Interviewer: The target is a type II toxin-antitoxin system RelE/ParE family toxin.

Its sequence is: MKHLKIKKFNNEAKKAGLKDEILIETLDGFIKLSRDEQLKYSLGAGLYKLRIATNEGRGKSGGSRSILAFKKDNGIYWLHLFAKNDKGNVTTSELKKLKQLADIMLGLTDDQINKLISLGELCEVNKNV

The starting minibinder is: SEEEELEREIERHLREYERLVKEDRRLRRSKARDKPLRSFQLIVALILLLRSFAKRMRARARR

Predicted structure:
């Protein structure tokens, strides 16, 4: 399974101190859910709004932020890290545009994805970085 | 507004991407063999589209 970040997400995650290990843990938790449970997080068109654990907050489990991901059959793409005070409730207009992007991403070939990686516009998620 | 400007930027890049996809489909039917140049143009348009969406989503955080 491809596990990727958009360049801008990668930059914001670095600023927030989010390491790739927590992205891997979040994905592992999500993919282990049943299809019906995964759909509870769905915004449609392969878009999902998830929570990611951070060390920024208060309470029993610490802080968390909403993140926006796109999932297709052989990959997950971290698209956007919402600000820590943002609940991630997108507007109808925002959702329409995100669905248009998701439809385009669904149609990308492996060659196009690999070219985006080689150009630094997509970044791989792995334990060694 | 900044958000309206950014939405128009997304629309421009989306139209260009769609135009290139349509032209790529036409060239495949016409037996044209210039596939590497067409792929590069599609990648550039996609990069611009991704960047414009990122700008739009960052603008909501400034509100």
């Amino acid at each position: 399974m491809k596990h990727l970040k958009i360049k801008k997400f990668n930059n914001e995650a670095k600023k927030a101190g989010l390491k790739d290990e927590i992205l891997i843990e979040t994905l592992d938790g999500f993919i282990k859910l049943s299809r019906d449970e995964q759909l509870k997080y769905s915004l449609g068109a392969g878009l999902y709004k998830l929570r990611i654990a951070t060390n920024e907050g208060r309470g029993k489990s610490g802080g968390s932020r909403s993140i926006l991901a796109f999932k297709k059959d052989n990959g997950i793409y971290w698209l956007h890290l919402f600000a820590k005070n943002d609940k991630g409730n997108v507007t109808t207009s925002e959702l329409k545009k995100l669905k248009q992007l998701a439809d385009i991403m669904l149609g990308l070939t492996d060659d196009q994805i690999n070219k985006l990686i080689s150009l630094g516009e997509l970044c791989e998620v792995n334990k060694n970085v | 507004s900044e958000e309206e400007e950014l939405e128009r930027e997304i629309e421009r890049h989306l139209r260009e991407y769609e135009r290139l996809v349509k032209e790529d489909r036409r060239l495949r039917r016409s037996k044209a063999r210039d596939k590497p140049l067409r792929s590069f143009q599609l990648i550039v348009a996609l990069i611009l589209l991704l960047r414009s969406f990122a700008k739009r989503m960052r603008a909501r955080a400034r509100r």

Designer: All structures and binding outcomes here are computed predictions rather than measurements.

Interviewer: The first round makes two changes in the binder's second helix, I47M and F53P. Ile47 rests against target Leu116 and Glu121, and Phe53 against target Leu98 and Leu101. What happens?

Designer: The pair comes out behind in the prediction, so the start remains the working design. The variant cannot be placed reliably on the target. Proline probably disturbs the helix, though either change could be responsible.

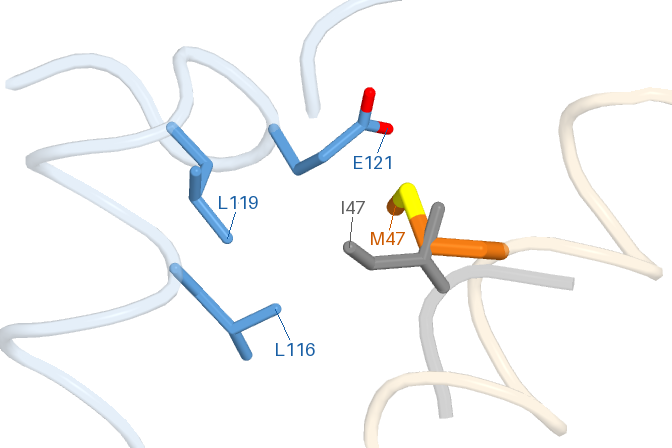
I47M overlaid on the earlier pose, with the old side chain gray, the new one orange, and target Leu116, Leu119 and Glu121 blue. In every panel, a dashed line is a polar contact in that particular model; the discussion ignores those that don't recur across predictions.

Interviewer: What about E11Y with F53Y? Binder Glu11 forms a salt bridge with target Lys97, and Phe53 has those two target leucines.

Designer: Predicted binding is about level, and the working design stays. The binder sits differently, with neither tyrosine in steady contact, so the contacts don't explain the tie.

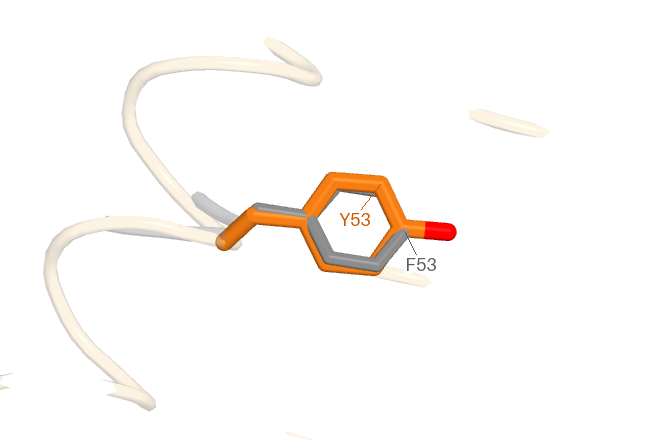
F53Y, with the old binder overlaid on the new pose and no target residue near enough to draw.

Interviewer: Tyr17, in the binder's first helix, lies against target Ile104. How does Y17Q fare?

Designer: It is predicted to weaken binding. No dependable arrangement emerges, but glutamine plausibly covers that hydrophobic side chain less well than a ring does.

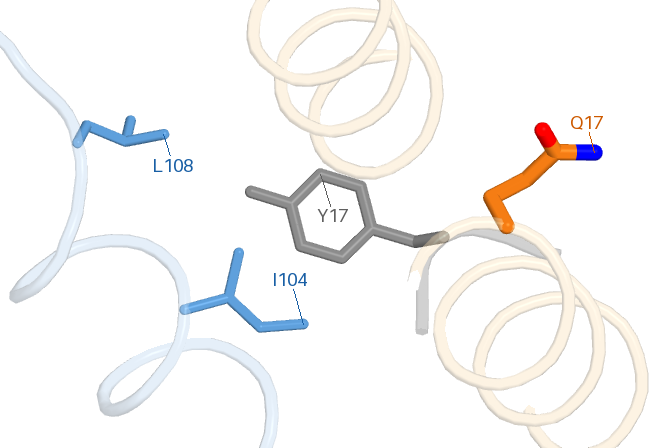
Y17Q overlaid on the earlier pose, with target Ile104 and Leu108.

Interviewer: Next come L42A and F53D. Binder Leu42 only grazes target Gln112, while Phe53 meets target Leu98 and Leu101.

Designer: This variant falls behind in the prediction, and its placement is uncertain. Burying aspartate's charge among leucines is likely costly, although the alanine's effect can't be separated out.

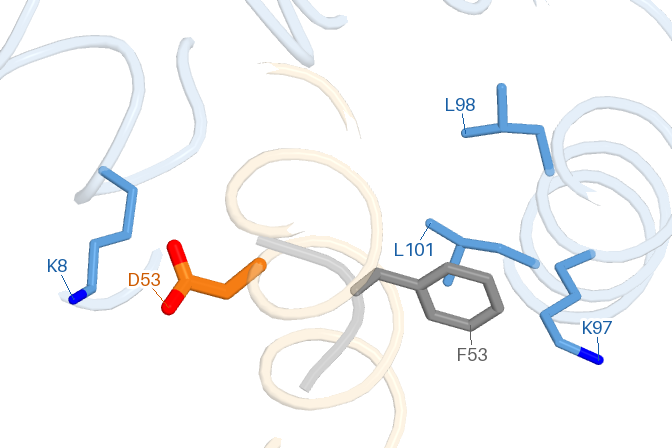
F53D overlaid on the earlier pose, with target Lys8, Lys97, Leu98 and Leu101.

Interviewer: And L14F, where the binder's leucine touches target Gln100?

Designer: Weaker binding is predicted. There are no trustworthy new contacts to read, but the larger, rigid ring may fit poorly there.

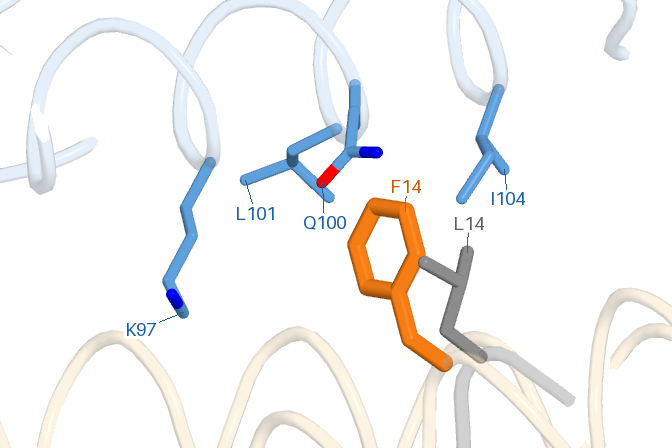
L14F with target Lys97, Gln100, Leu101 and Ile104.

Interviewer: Suppose Y17I comes with I43N. Binder Tyr17 covers target Ile104, and Ile43 nestles against target Gln112, Lys115 and Leu116.

Designer: Together they come out behind in the prediction, without a clear binding position. Polar asparagine may suit that largely hydrophobic contact badly, and losing the ring could also matter.

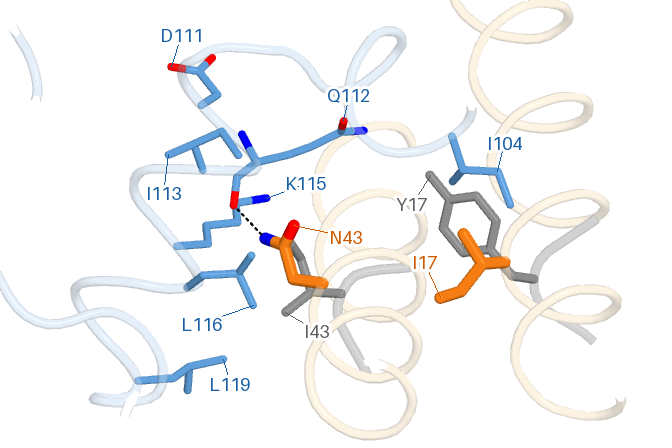
I43N and Y17I, with target residues including Ile104, Gln112, Lys115 and Leu116.

Interviewer: Binder Glu7 hydrogen-bonds to target Ser93 and leans on Lys97. What does E7R do?

Designer: The charge reversal is predicted to weaken binding, so the start is still the working design. The bound geometry is unclear, but arginine might repel target Lys97.

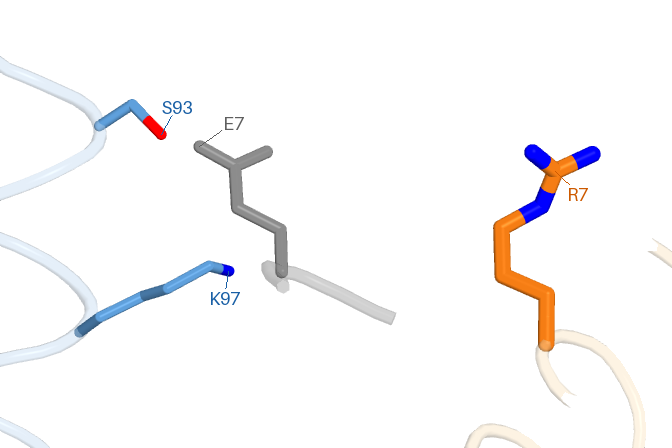
E7R overlaid on the earlier pose, with target Ser93 and Lys97.

Interviewer: How about I47V, trimming the binder isoleucine that meets target Leu116 and Glu121?

Designer: That comes out ahead in the prediction and enters the working design. Val47 keeps the contact with target Glu121 and gives up Leu116. A smaller side chain may let the helix settle more comfortably, though the contacts alone don't explain the gain.

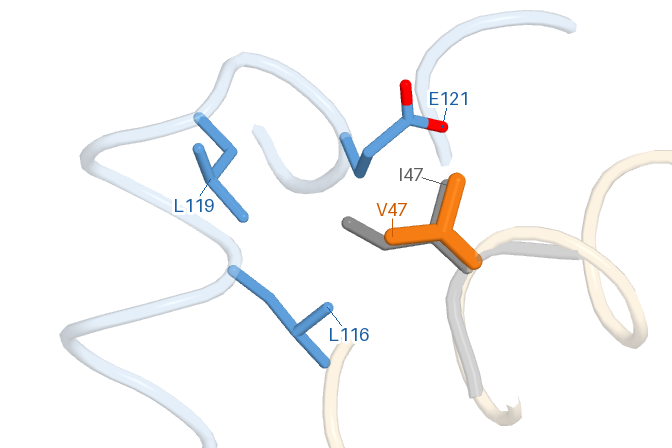
I47V with target Leu116, Leu119 and Glu121.

Interviewer: Asp24, in the binder's first helix, has no lasting contact with the target. What follows from D24V?

Designer: It is predicted to weaken binding greatly and is set aside. The binder has no reliable placement, and the contacts offer no explanation.

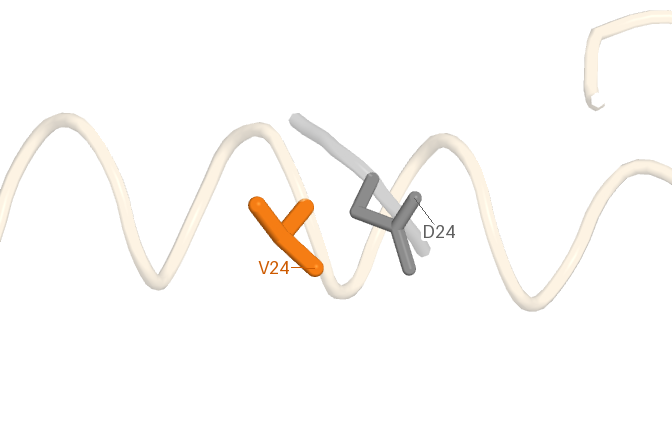
D24V overlaid on the earlier pose, with no target residue near enough to draw.

Interviewer: Arg56, in the binder's second helix, lies along target Glu94 and forms a salt bridge with it. What about R56F?

Designer: The change is predicted to strengthen binding, and it joins I47V in the working design. Phe56 rests on target Glu94 and Lys97, probably using the hydrocarbon parts of their side chains. Binder Phe53 now reaches target Ile6, Met57 reaches target Lys8, and Arg63 pairs with target Glu94. Binder Arg51 and Arg58 also lose their closeness to the like charges of target Lys7 and Lys8.

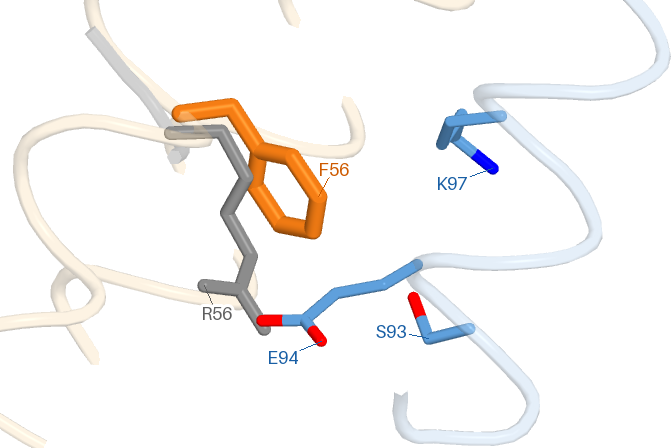
R56F with target Ser93, Glu94 and Lys97.

Interviewer: Then R51N arrives with F56R. Binder Arg51 has a salt bridge to target Glu121, and Phe56 has the contacts you just described.

Designer: The prediction puts this far behind, with no settled position on the target. Undoing the phenylalanine probably costs something, and removing the salt bridge may add to it.

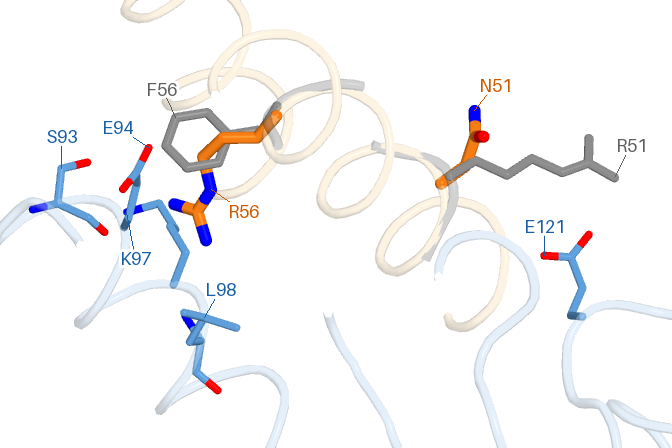
F56R and R51N overlaid on the earlier pose, with target residues including Glu94, Lys97 and Glu121.

Interviewer: Binder Leu50 sits against target Met105. How does L50K turn out?

Designer: Much weaker binding is predicted. The complex is too uncertain to give contacts, but lysine would presumably bring an unpaired charge into a hydrophobic patch.

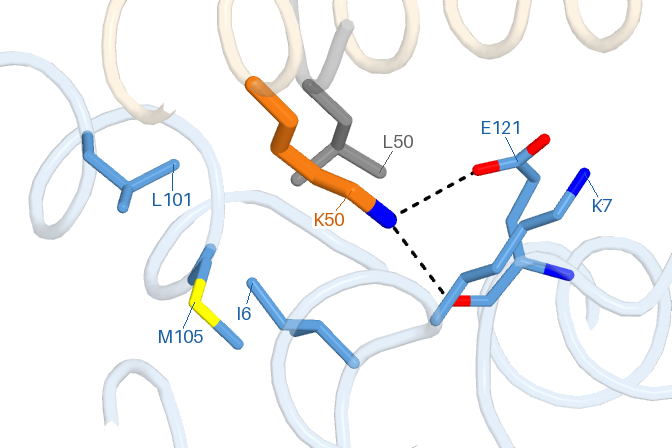
L50K with target residues including Ile6, Leu101 and Met105.

Interviewer: And F56H, exchanging the binder ring on target Glu94 and Lys97 for another ring?

Designer: It lands far behind in the prediction, so Phe56 stays. His56 touches only target Glu94, while binder Met57 loses target Lys8 and Arg60 loses target Phe82. Binder Glu3 also comes near the like charge of target Glu94. Histidine seems too small or polar to substitute.

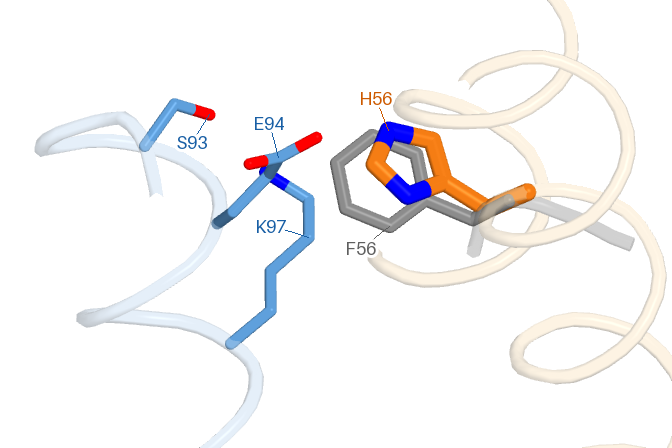
F56H with target Ser93, Glu94 and Lys97.

Interviewer: This round combines D24V with R58S. Neither Asp24 nor Arg58 of the binder touches the target consistently.

Designer: The combination comes out ahead in the prediction, and both changes are carried forward. Val24 meets target Ile104, while Ser58 just brushes target Lys8. Target Lys97 trades binder Glu7 and Ile10 for Leu14 and Tyr17, suggesting that the first helix has resettled.

Interviewer: How does that square with D24V on its own?

Designer: That variant had neither Phe56 nor Ser58. Valine may help only when the rest of the binder brings it to target Ile104, so neither change gets the credit alone.

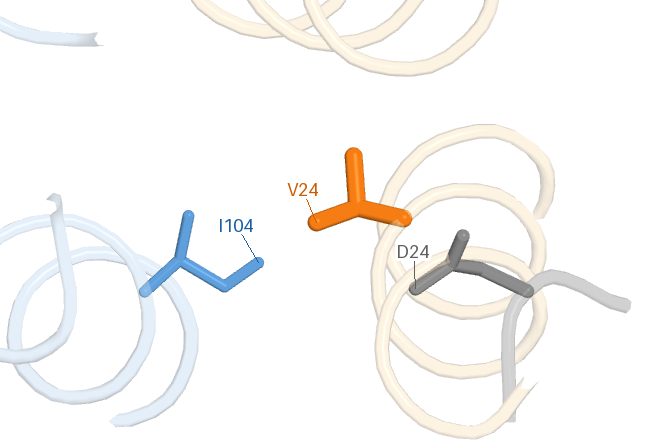
D24V beside target Ile104, with the old binder overlaid on the new pose.

Interviewer: Next are Y17F and A54S. Binder Tyr17 now lies on target Lys97 and hydrogen-bonds to the backbone of Lys97 and Leu101. Binder Ala54 touches target Lys8.

Designer: They are predicted to weaken binding and are dropped. Ser54 keeps target Lys8, but the binder shifts, Phe17 moves onto target Ile104, and binder Glu18 loses its salt bridge to target Lys97. The tyrosine hydroxyl may hold the helix in position, though the serine could contribute to the loss.

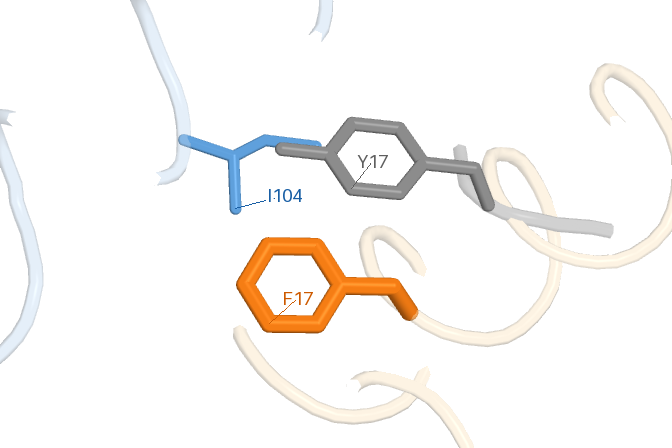
Y17F beside target Ile104, with the old binder overlaid on the new pose.

Interviewer: Binder Leu50 now contacts target Ile6 and Met105. What does L50F bring?

Designer: It comes out behind in the prediction. Phe50 touches target Leu101, Met105, Leu116 and Leu122, but the binder moves, and its Leu14 and Tyr17 let go of target Lys97. The added bulk appears to gain local contact at the first helix's expense.

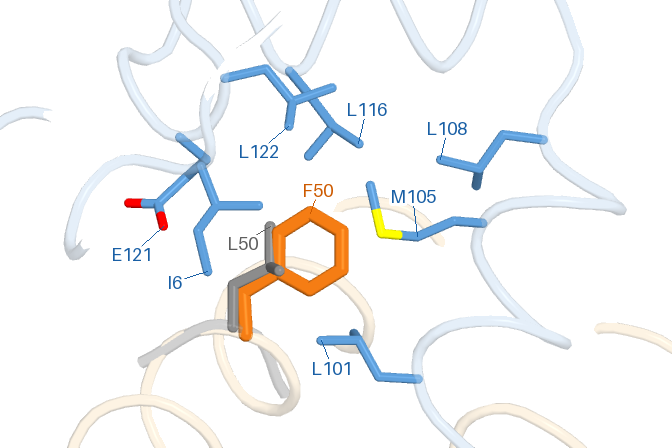
L50F with target residues including Ile6, Leu101, Met105, Leu116 and Leu122.

Interviewer: What of E18K with L42F? Binder Glu18 lies against target Lys97 in a salt bridge, and Leu42 skims target Gln112.

Designer: Binding is predicted to weaken sharply, and the working design stands. Lys18 finds no steady partner, Phe42 remains marginal, and the binder shifts, again taking Leu14 and Tyr17 off target Lys97. Reversing the charge is the likelier cause, but it isn't isolated.

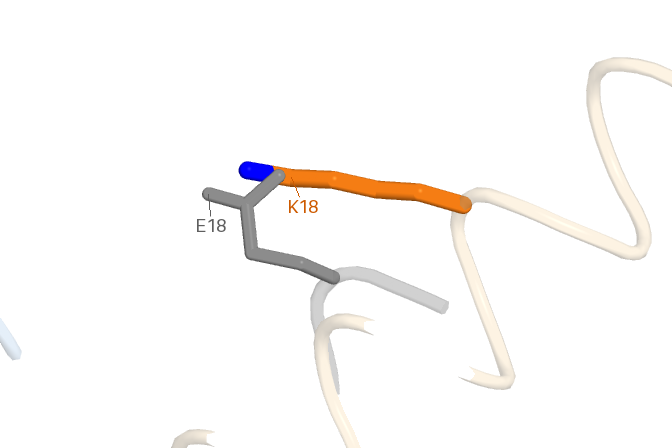
E18K, with the old binder overlaid on the new pose and no target residue near enough to draw.

Interviewer: Now take L14S and R60M. Binder Leu14 rests on target Lys97. Binder Arg60 lies against target Glu94, forms a salt bridge with it, and hydrogen-bonds to the backbone of target Asn89.

Designer: This pair is predicted to strengthen binding, and both are kept. Ser14 hydrogen-bonds to target Lys97, and Met60 fits against target Thr91 and Glu94. Binder Tyr17 gains contact with target Gln100, and Met57 with target Glu94. Serine may offer the lysine a compact polar partner while methionine supplies nonpolar contact, but their shares are unknown.

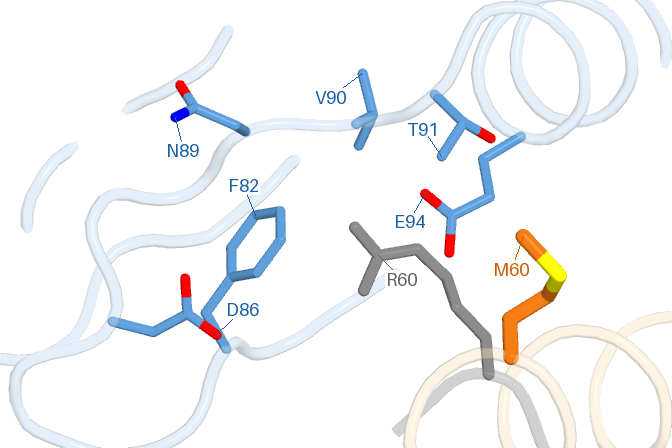
R60M with target residues including Asn89, Thr91 and Glu94.

Interviewer: How do V21N and F53Y do? Binder Val21 contacts target Gln100 and Ile104, and Phe53 sits among target Ile6, Leu98 and Leu101.

Designer: They come out far behind in the prediction, and neither is kept. Asn21 hardly reaches target Gln112. Tyr53 lies on target Lys97 and Leu101 and hydrogen-bonds to Gln100, leaving Ile6 and Leu98. Both changes add polarity at hydrophobic contacts, which probably costs more than the hydrogen bond returns.

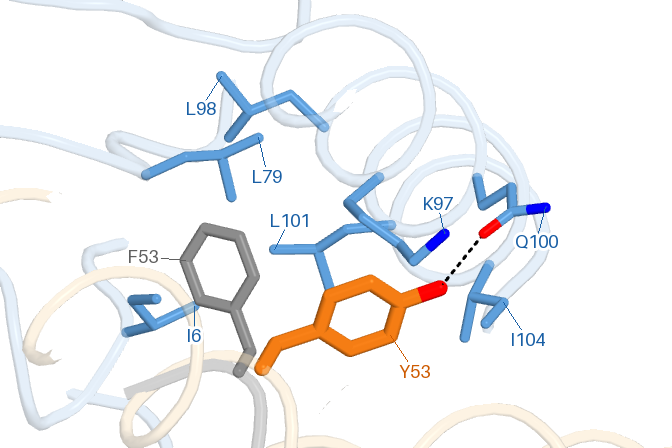
F53Y with target residues including Ile6, Lys97, Leu98, Gln100 and Leu101.

Interviewer: Which design is best overall?

Designer: The one carrying L14S, D24V, I47V, R56F, R58S and R60M. It comes out far ahead of the start in the prediction, with a confidently modelled interface.

Its sequence is: SEEEELEREIERHSREYERLVKEVRRLRRSKARDKPLRSFQLIVALVLLLRSFAKFMSAMARR

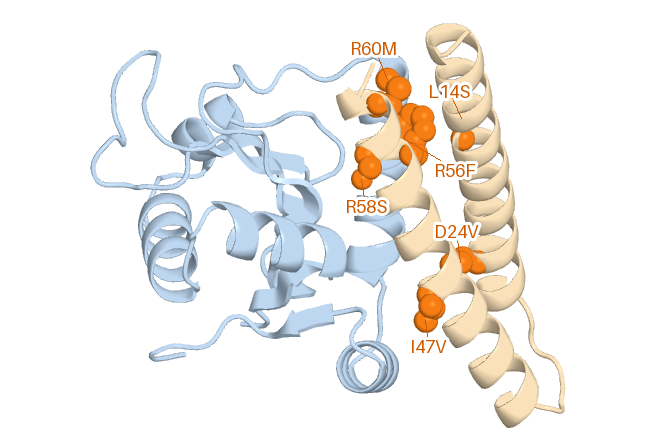
The whole final complex, with the target pale blue, the binder pale orange, and side chains that differ from the start as orange spheres.

Interviewer: So what does this target want from a binder?

Designer: The predictions favor a hydrophobic face on the second helix, with side chains sized to fit. At its center, binder Leu50 and Phe53 cover target Ile6, Leu98, Leu101 and Met105. Toward one end, binder Ile43 and Leu46 meet the target patch around Leu108, Gln112 and Leu116, and valine is preferred over isoleucine at binder position 47. Toward the other, binder Phe56, Met57 and Met60 gather around target Glu94, with phenylalanine preferred over arginine or histidine at 56. Even a charged target residue can offer useful surface to a nonpolar partner.

On the first helix, they favor polar partners for target Lys97, namely binder Ser14, Tyr17 and Glu18, followed by small hydrophobic Val21 and Val24 against target Ile104. Binder Arg28 hydrogen-bonds to that isoleucine's backbone, and salt bridges join binder Arg25 to target Asp103 and, on the second helix, Arg51 to target Glu121.

Interviewer: And what should a binder avoid?

Designer: The predictions disfavor lysine's charge or phenylalanine's bulk at binder position 50. Less certainly, because the changes come in pairs, they disfavor proline or aspartate at 53, asparagine at 21, 43 or 51, and a positive charge at 18. Tyrosine at 53 brings no predicted gain in either pairing, and every variant that replaces Tyr17 falls behind. Valine at 24 is favored only in the company of other changes, so it should be judged together with the rest of the interface.